A nanobody against a CHC2 zinc finger domain

The surface this nanobody covered was a patch of short strands and adjoining loops on a CHC2 zinc finger domain-containing protein from Pseudomonadota. It offered aliphatic side chains, a histidine and a phenylalanine, with polar and charged groups around the edge. Every structure described here was computed, and every effect on binding is a prediction rather than a measurement.

Target sequence: MARIPDAELQHLKSAVSLVAVIEQQGRQLFKRGKDMTVLCPFHEEKTPSMVITPAKNLYHCFGCNAGGSVLDWVMKTEGLSLRHAVERLRGELGGSPAV

Starting nanobody: QVQLVESGGGLVQPGGRLRLSCAASGFTSDLILMQWYRQSPGTERELVAAIAIAIDATDYGDSVKGRFTISRDNAKTTVYLEMNSLKPEDTATYYCSAGENSVKYWGRGTQVTVSS

Predicted starting complex, target first:
Amino acid sequence: MARIPDAELQHLKSAVSLVAVIEQQGRQLFKRGKDMTVLCPFHEEKTPSMVITPAKNLYHCFGCNAGGSVLDWVMKTEGLSLRHAVERLRGELGGSPAV
Amino acid sequence: QVQLVESGGGLVQPGGRLRLSCAASGFTSDLILMQWYRQSPGTERELVAAIAIAIDATDYGDSVKGRFTISRDNAKTTVYLEMNSLKPEDTATYYCSAGENSVKYWGRGTQVTVSS
Repeated sequence: MARIPDAELQHLKSAVSLVAVIEQQGRQLFKRGKDMTVLCPFHEEKTPSMVITPAKNLYHCFGCNAGGSVLDWVMKTEGLSLRHAVERLRGELGGSPAV
Repeated sequence: QVQLVESGGGLVQPGGRLRLSCAASGFTSDLILMQWYRQSPGTERELVAAIAIAIDATDYGDSVKGRFTISRDNAKTTVYLEMNSLKPEDTATYYCSAGENSVKYWGRGTQVTVSS
């Protein structure tokens, strides 16, 4: 079975903490009220414009408009195919928690 | 087709207030960055305010922080710019802009004039 069920994709996007993955990657998060910021890895900048909203488990960059879920994040920052990104996120749930 | 229609501009005295609206349609997701820009004659277009729709997060240009507020309605089809304590230097054409994916869309603009 090579196809990944849509229900599993939605589960991974909600169950795997984006903040935890970002911290695991060694990136520095800054608090801004209920949100956090980080230097955007998708364009060059010196001031953090990537906003992380933990309550929604989403990111959106005010500088380059990149946005998405934790699945999108790992695909882009780690250079993973969808299948490899799913395996990466499955490891977060079934193995070592990111914190 | 993505469409952006601004309204609410006009003439107002210094210290006054206005509310601009941007009616937006035709988007395929809520991963949208809605922005207000302004431009005075002889100057480049400058960012005034932004709201990321999916996360409901906002940002502002330094010259308008504390005076302007960007918001949206619950139906997510209209974005507002509440402008308070208006100054003559706020006189400009105000443009609504939206980013979806790598594509940026522009409205036709609405004029705001702050003069006694």

Residues are numbered sequentially along each chain, not by an antibody scheme. In the starting model, the target's loop residue Phe62 was surrounded by binder Leu33 from CDR1 and Ala50, Ala52, Ala57 and Asp59 from CDR2. Binder Ala52 also met target His60, while Ile55 lay across the target's strand residues Val51, Thr53, Leu58 and His60. In CDR3, the backbone of Gly99 hydrogen-bonded to target Asn65. Each candidate carried a pair of swaps in the binder and was compared with the template, the best design up to that point.

The first candidate combined p.Ala50Leu and p.Ile55Tyr in CDR2 and was predicted to diminish binding severely. Ala50 had sat against target Phe62, and Ile55 on the strand patch around target Leu58. The variant could not be placed reliably on the target. Both side chains grew at sites already in contact, so crowding was a plausible cause.

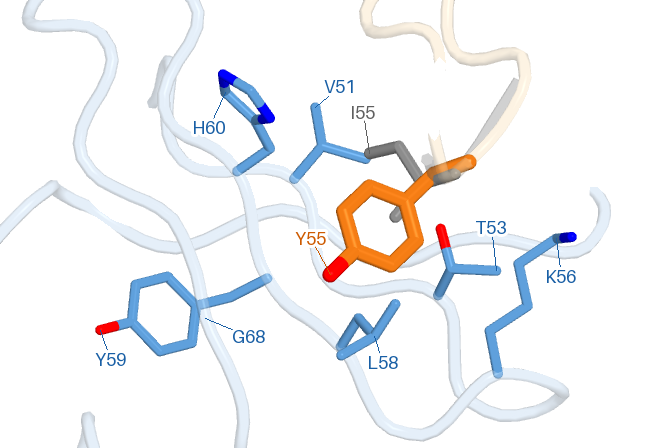
The p.Ile55Tyr swap, laid onto the earlier design's pose near target Val51, Thr53, Leu58 and His60, with the old side chain gray, the new one orange and target residues blue. Throughout, dashed lines are the polar contacts of just the one model drawn; the text counts only contacts that most of the models share.

With p.Ala54Glu in CDR2 and p.Glu100Leu in CDR3, computed binding went down sharply. Ala54 had only brushed target Lys56 and Leu58, and Glu100 had grazed target Asn65. No dependable pose emerged, and such faint original contacts did not explain the loss.

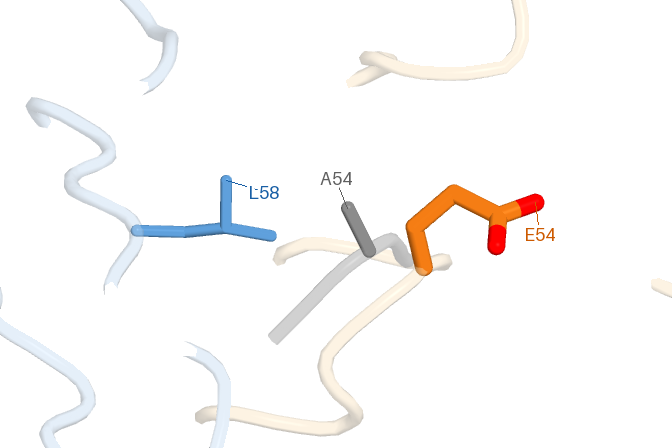
The p.Ala54Glu swap beside target Leu58.

The CDR2 pair p.Ile55Val and p.Asp59Leu was predicted to impair binding, and the docking became uncertain. Valine is a carbon shorter than isoleucine and may have covered target Val51, Thr53, Leu58 and His60 less fully. Leucine put a branched, nonpolar group where Asp59 had met target Phe62. Either could have been responsible.

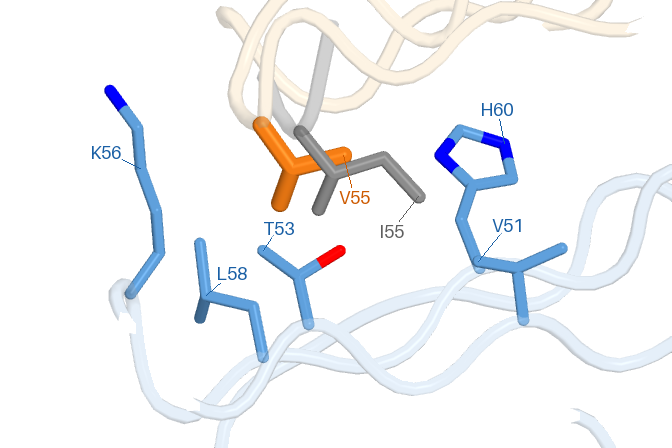
The p.Ile55Val swap with target Val51, Thr53, Lys56, Leu58 and His60.

In CDR1, p.Leu31Thr with p.Leu33Ile was predicted to be harmful. Leu31 had lightly touched target His60, Gly67 and Gly68, and Leu33 had rested on target Phe62. The model did not settle on a position for this variant. Both new residues branch close to the backbone, which may have shortened their reach toward the target.

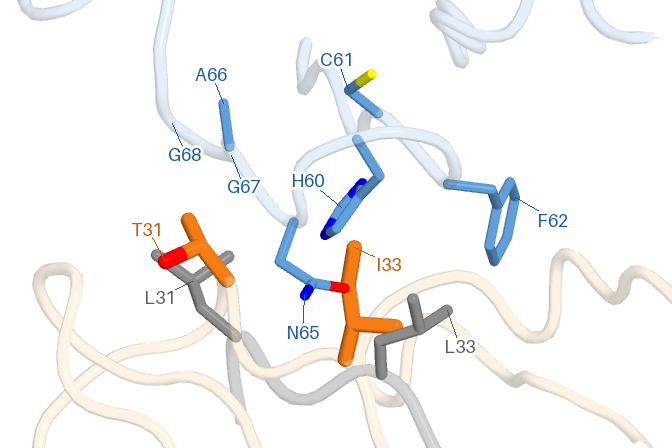
The p.Leu33Ile and p.Leu31Thr swaps near target His60, Phe62, Gly67 and Gly68.

The next candidate carried p.Leu31Phe in CDR1 and p.Asn101Tyr in CDR3, and was predicted to boost binding greatly. Where leucine had made only glancing contact, Phe31 lay against target Leu58, His60, Gly67 and Gly68. Glycines leave the backbone exposed, and a flat ring is well suited to covering such a surface. Tyr101 made a backbone hydrogen bond to target Asn65, which Asn101 had merely skimmed. Either gain or both could have mattered, and the two swaps were carried forward in the new template.

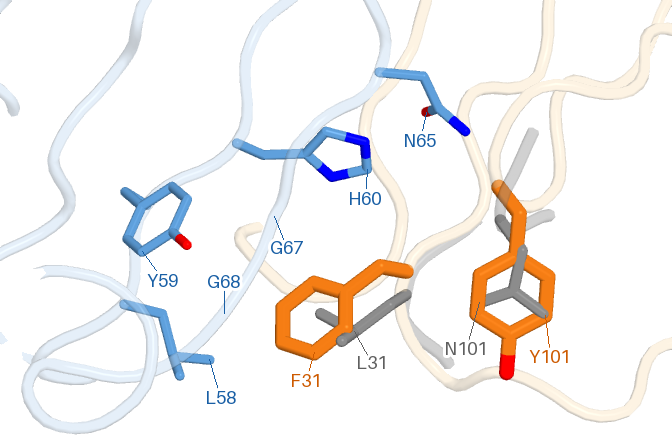
The p.Leu31Phe and p.Asn101Tyr swaps with target Leu58, His60, Asn65, Gly67 and Gly68.

On that template, p.Ala57Lys and p.Asp59Trp in CDR2 were predicted to be very damaging. Both original residues had bordered target Phe62, and the variant had no trustworthy pose. A long, charged lysine and a bulky indole were probably more than the space around that ring could accept.

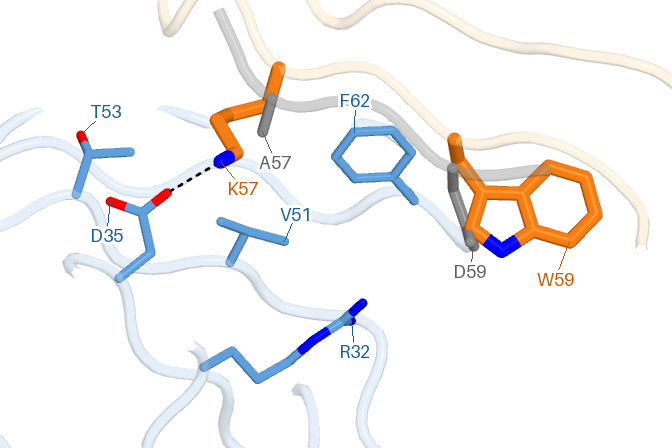
The p.Ala57Lys and p.Asp59Trp swaps near target Arg32, Asp35 and Phe62.

Pairing p.Ala52Gln with p.Thr58Asn, again in CDR2, sent computed binding steeply down. In the template, Ala52 fitted against target His60 and Phe62, and the backbone of Thr58 hydrogen-bonded to target Arg32. The new complex was too uncertain to read. A glutamine forced into an alanine's space seemed the likelier culprit, since a backbone bond needs no particular side chain.

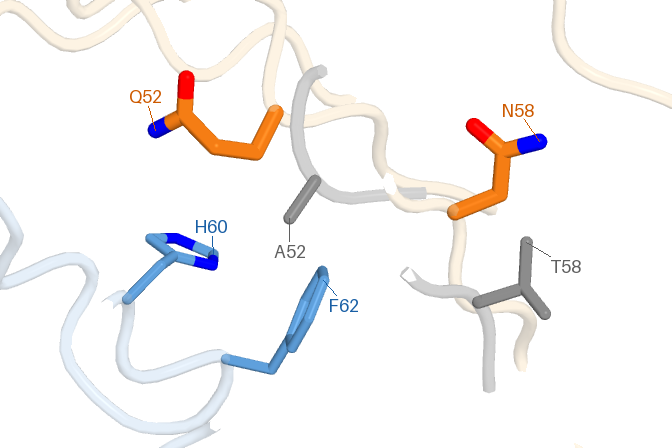
The p.Ala52Gln and p.Thr58Asn swaps with target His60 and Phe62.

The swaps p.Phe31Arg in CDR1 and p.Thr58Glu in CDR2 were predicted to impair binding heavily. Arg31 hydrogen-bonded to the backbone of target Gly67 and formed a salt bridge with target Asp72, but the ring's packing against Leu58, His60 and the glycines was gone. Exposed polar bonds compete with water and may have been poor compensation. Glu58 kept the backbone bond to target Arg32, though its charge could have carried a separate cost.

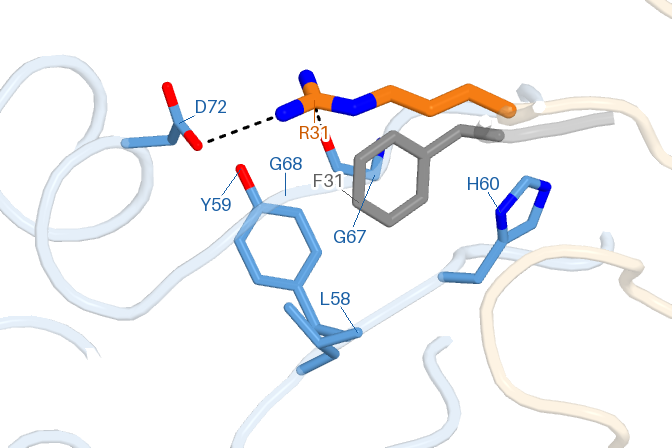
The p.Phe31Arg swap near target Leu58, His60, Gly67, Gly68 and Asp72.

A candidate with p.Leu33Phe in CDR1 and p.Asp59Gln in CDR2 was predicted to be very harmful. Residue 33 left target Phe62 and leaned on His60 and Asn65 instead, while Gln59 stayed against Phe62. Elsewhere, binder Gln35 gained a hydrogen bond to target Asn65, but Phe31 lost its hold on target Leu58, Gly67 and Gly68. The larger ring at 33 may have shifted the fit at its neighbor's expense.

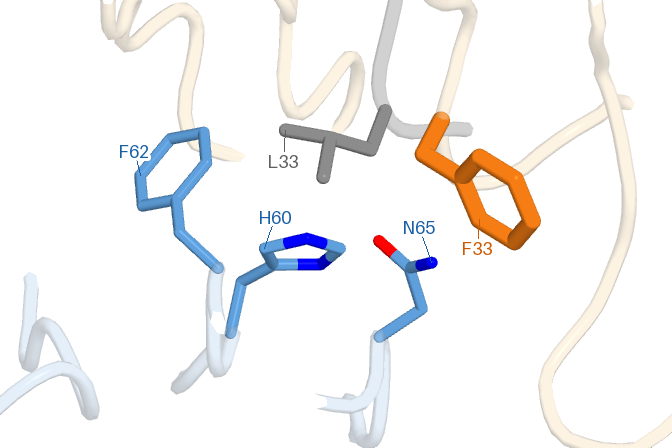
The p.Leu33Phe swap with target His60, Phe62 and Asn65.

Computed binding fell a long way with p.Phe31Gly in CDR1 and p.Gly99Asn in CDR3, and no clear binding mode remained. The first swap removed the ring that had covered target Leu58, His60 and the glycines. The second added a side chain where the binder's backbone approached target Asn65, and may have disfavored a conformation that glycine adopts easily.

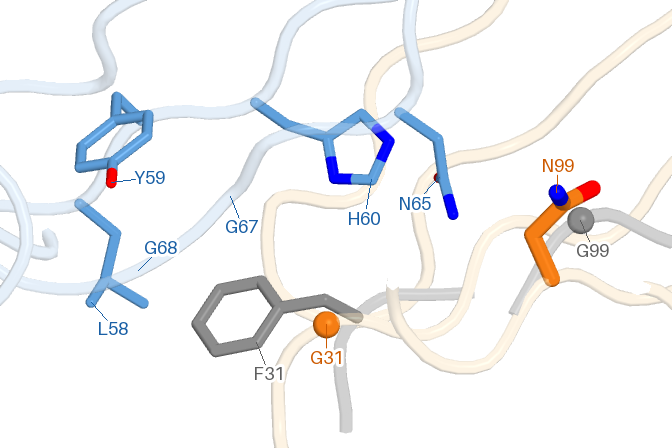
The p.Phe31Gly and p.Gly99Asn swaps near target Leu58, His60, Asn65, Gly67 and Gly68.

The CDR2 swaps p.Ala50Gly and p.Thr58Ile were predicted to be tolerated, with binding essentially unchanged. Without its methyl group, residue 50 only grazed target Phe62, while Ile58 preserved the backbone bond to target Arg32. The methyl may have contributed little, or the two effects may have cancelled. The template stayed as it was.

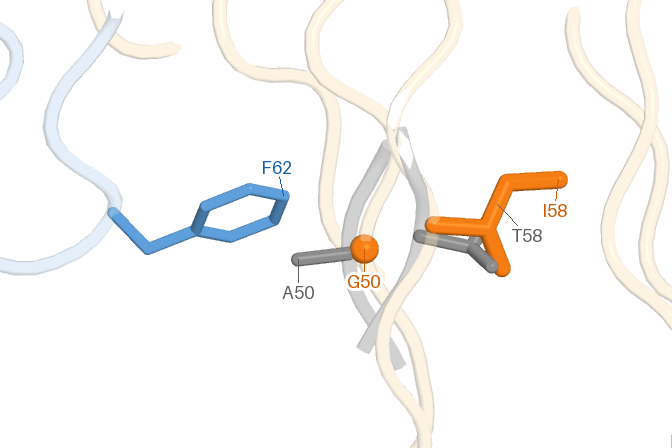
The p.Thr58Ile and p.Ala50Gly swaps with target Phe62.

Combining p.Ala50Leu with p.Ile55Ser in CDR2 was predicted to diminish binding drastically, and left the pose unresolved. Serine would offer little nonpolar surface to the patch around target Val51 and Leu58 that Ile55 had covered, and leucine may have crowded target Phe62. Leu50 had now appeared in two heavy losses, but each time alongside a change at 55, so its own share was unknown.

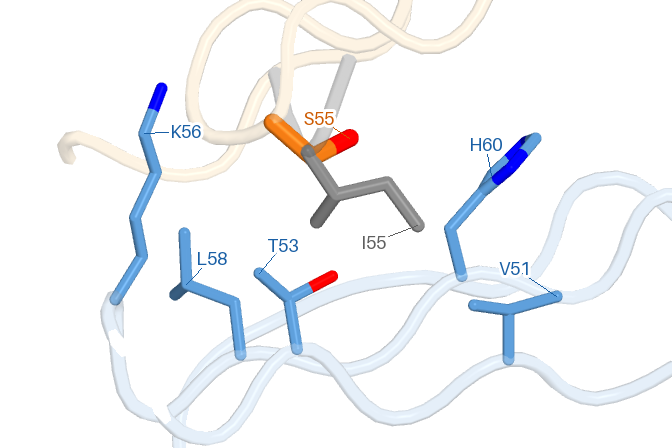
The p.Ile55Ser swap with target Val51, Thr53, Lys56, Leu58 and His60.

For p.Phe31Ile in CDR1 with p.Glu100Ser in CDR3, computed binding dropped markedly. The model gave no firm placement. Isoleucine is hydrophobic but lacks the flat face that Phe31 had presented to target His60, Gly67 and Gly68, suggesting that shape mattered here. Glu100 had been only marginally in contact with target Asn65, though its loss may also have counted.

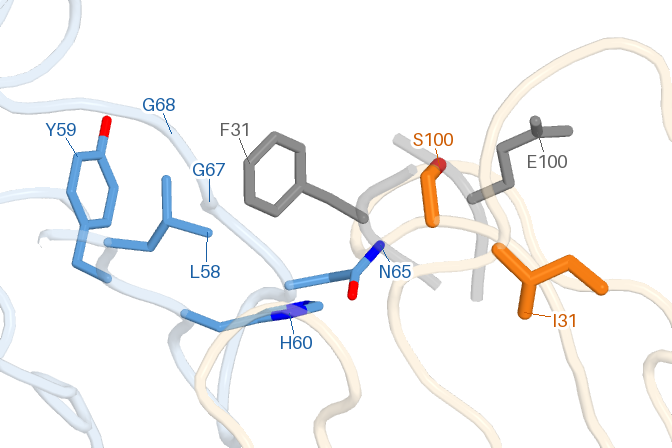
The p.Phe31Ile and p.Glu100Ser swaps, laid onto the earlier design's pose near target Leu58, His60, Asn65, Gly67 and Gly68.

Together, p.Ile32Lys in CDR1 and p.Tyr101Phe in CDR3 were predicted to impair binding. Lys32 skimmed target His60 and Asn65 just as isoleucine had, and Phe101 retained the backbone bond to Asn65. The contacts therefore gave no explanation, although the new charge or the missing hydroxyl might have affected the loops themselves.

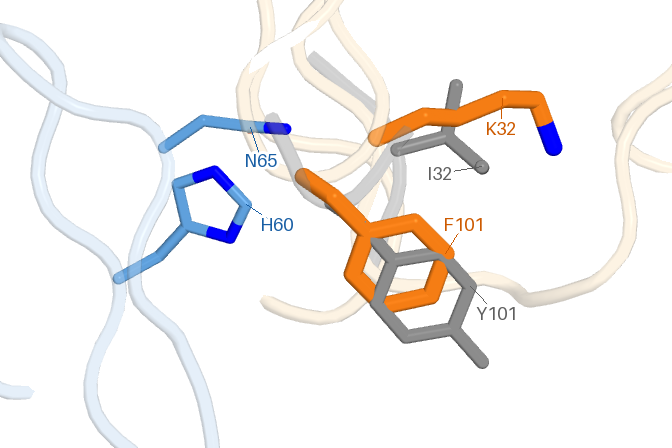
The p.Tyr101Phe and p.Ile32Lys swaps with target His60 and Asn65.

The pair p.Thr58Gln in CDR2 and p.Val103Ala in CDR3 was predicted to improve binding. Gln58 made the same backbone bond to target Arg32 as threonine, and residue 103 had no persistent contact with the target before or after. The gain had no visible source at the interface and could not be assigned to either swap. Both were kept, and this candidate became the template.

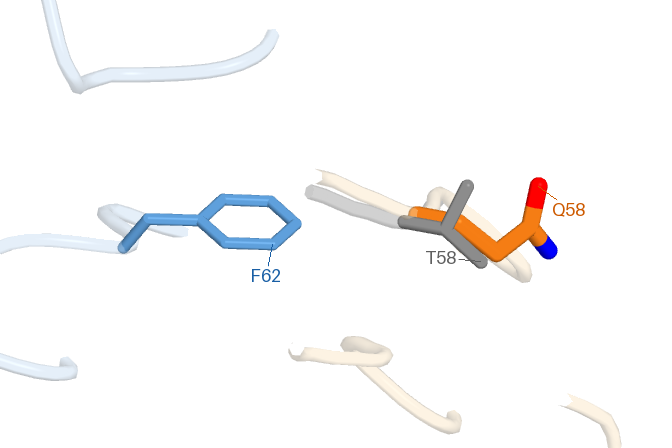
The p.Thr58Gln swap, shown with target Phe62.

Against the updated template, p.Phe31Thr and p.Ile32Tyr in CDR1 were predicted to be highly damaging. The variant found no convincing position on the target. Threonine was probably too small to replace the ring over target Leu58, His60 and the glycines, while tyrosine added bulk where Ile32 had just reached target His60 and Asn65.

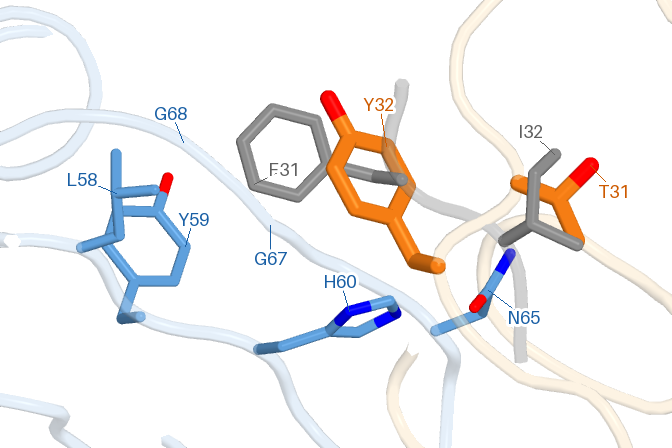
The p.Phe31Thr and p.Ile32Tyr swaps, laid onto the earlier design's pose near target Leu58, His60, Asn65, Gly67 and Gly68.

With p.Ile51Glu and p.Ala54Gln in CDR2, computed binding went far down. Glu51 brushed target Phe62, whereas Ile51 had made no lasting contact, and Gln54 rested on target Leu58 more fully than alanine had. These added contacts did not account for the loss. The isoleucine at this position usually faces into a nanobody's core, so a charge there may have unsettled CDR2.

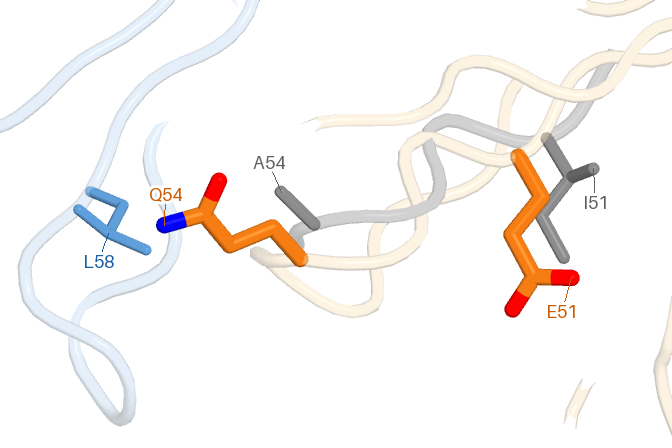
The p.Ala54Gln and p.Ile51Glu swaps with target Leu58.

Introducing p.Asp56Tyr in CDR2 and p.Glu100Asp in CDR3 was predicted to diminish binding substantially. Asp56 had been at the fringe of target Lys56, and Glu100 at the fringe of target Asn65. The variant's pose was unreliable. Losing an acid near the lysine might have mattered, but contacts this light left the size of the drop unexplained.

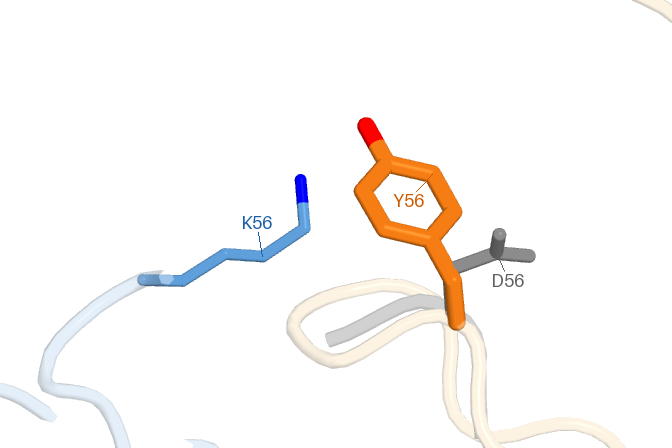
The p.Asp56Tyr swap, laid onto the earlier design's pose beside target Lys56.

The swaps p.Ile32Val in CDR1 and p.Ala57Thr in CDR2 were predicted to do serious harm to binding. Val32 kept the faint contact with target His60 and Asn65. Thr57 stayed against target Phe62, as alanine had, and added a hydrogen bond to target Asp35. The contacts did not show why this fared badly, though a branched residue may have fitted less comfortably beside the ring.

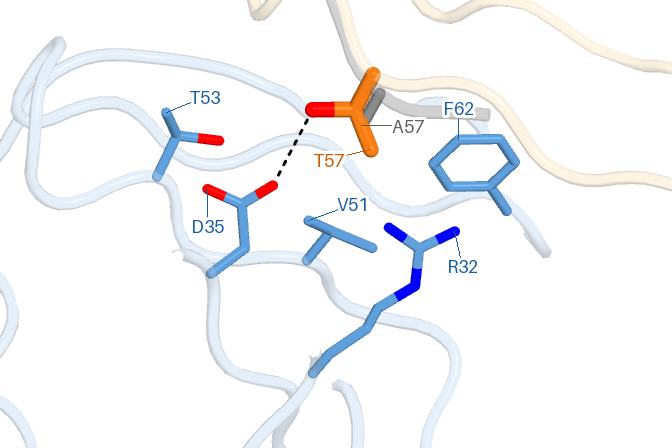
The p.Ala57Thr swap near target Arg32, Asp35 and Phe62.

The best design overall was therefore the template carrying p.Leu31Phe, p.Thr58Gln, p.Asn101Tyr and p.Val103Ala. It was predicted to bind far better than the starting nanobody, and its interface was modelled with confidence.

Final nanobody: QVQLVESGGGLVQPGGRLRLSCAASGFTSDFILMQWYRQSPGTERELVAAIAIAIDAQDYGDSVKGRFTISRDNAKTTVYLEMNSLKPEDTATYYCSAGEYSAKYWGRGTQVTVSS

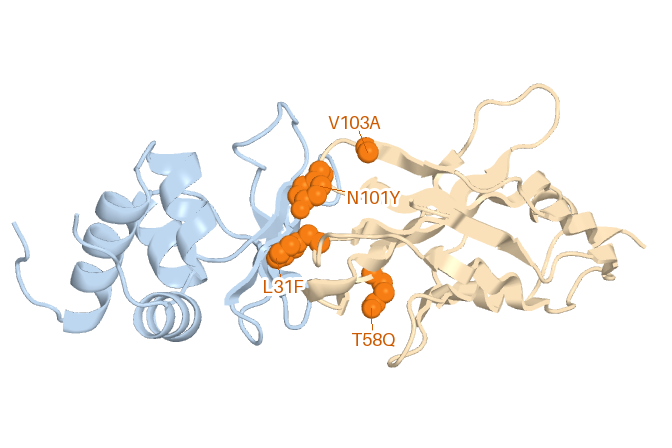
The whole final complex, with the target pale blue, the binder pale orange and the side chains that differ from the start as orange spheres.

Because swaps always came in pairs, the preferences at single positions are inferences. The predictions favored a flat aromatic side chain at binder position 31, covering target Leu58, His60, Gly67 and Gly68; every candidate that gave up Phe31 lost heavily. They favored isoleucine at 55, across target Val51, Thr53, Leu58 and His60. Around target Phe62 they favored a compact lining of Leu33, Ala50, Ala52, Ala57 and Asp59, with glycine apparently acceptable at 50. The hydrogen bonds came from the binder's backbone, at 58 to target Arg32 and at 99 and 101 to target Asn65, and the best design had glutamine, glycine and tyrosine at those positions.

The predictions argued against adding bulk around target Phe62, changing the size of residue 55 in either direction, or placing a charge at binder position 51. They also gave no encouragement to altering the lightly contacting binder residues 32, 54, 56 and 100. An extra hydrogen bond or salt bridge was no assurance of better computed binding, particularly when it came at the cost of the aromatic packing at position 31.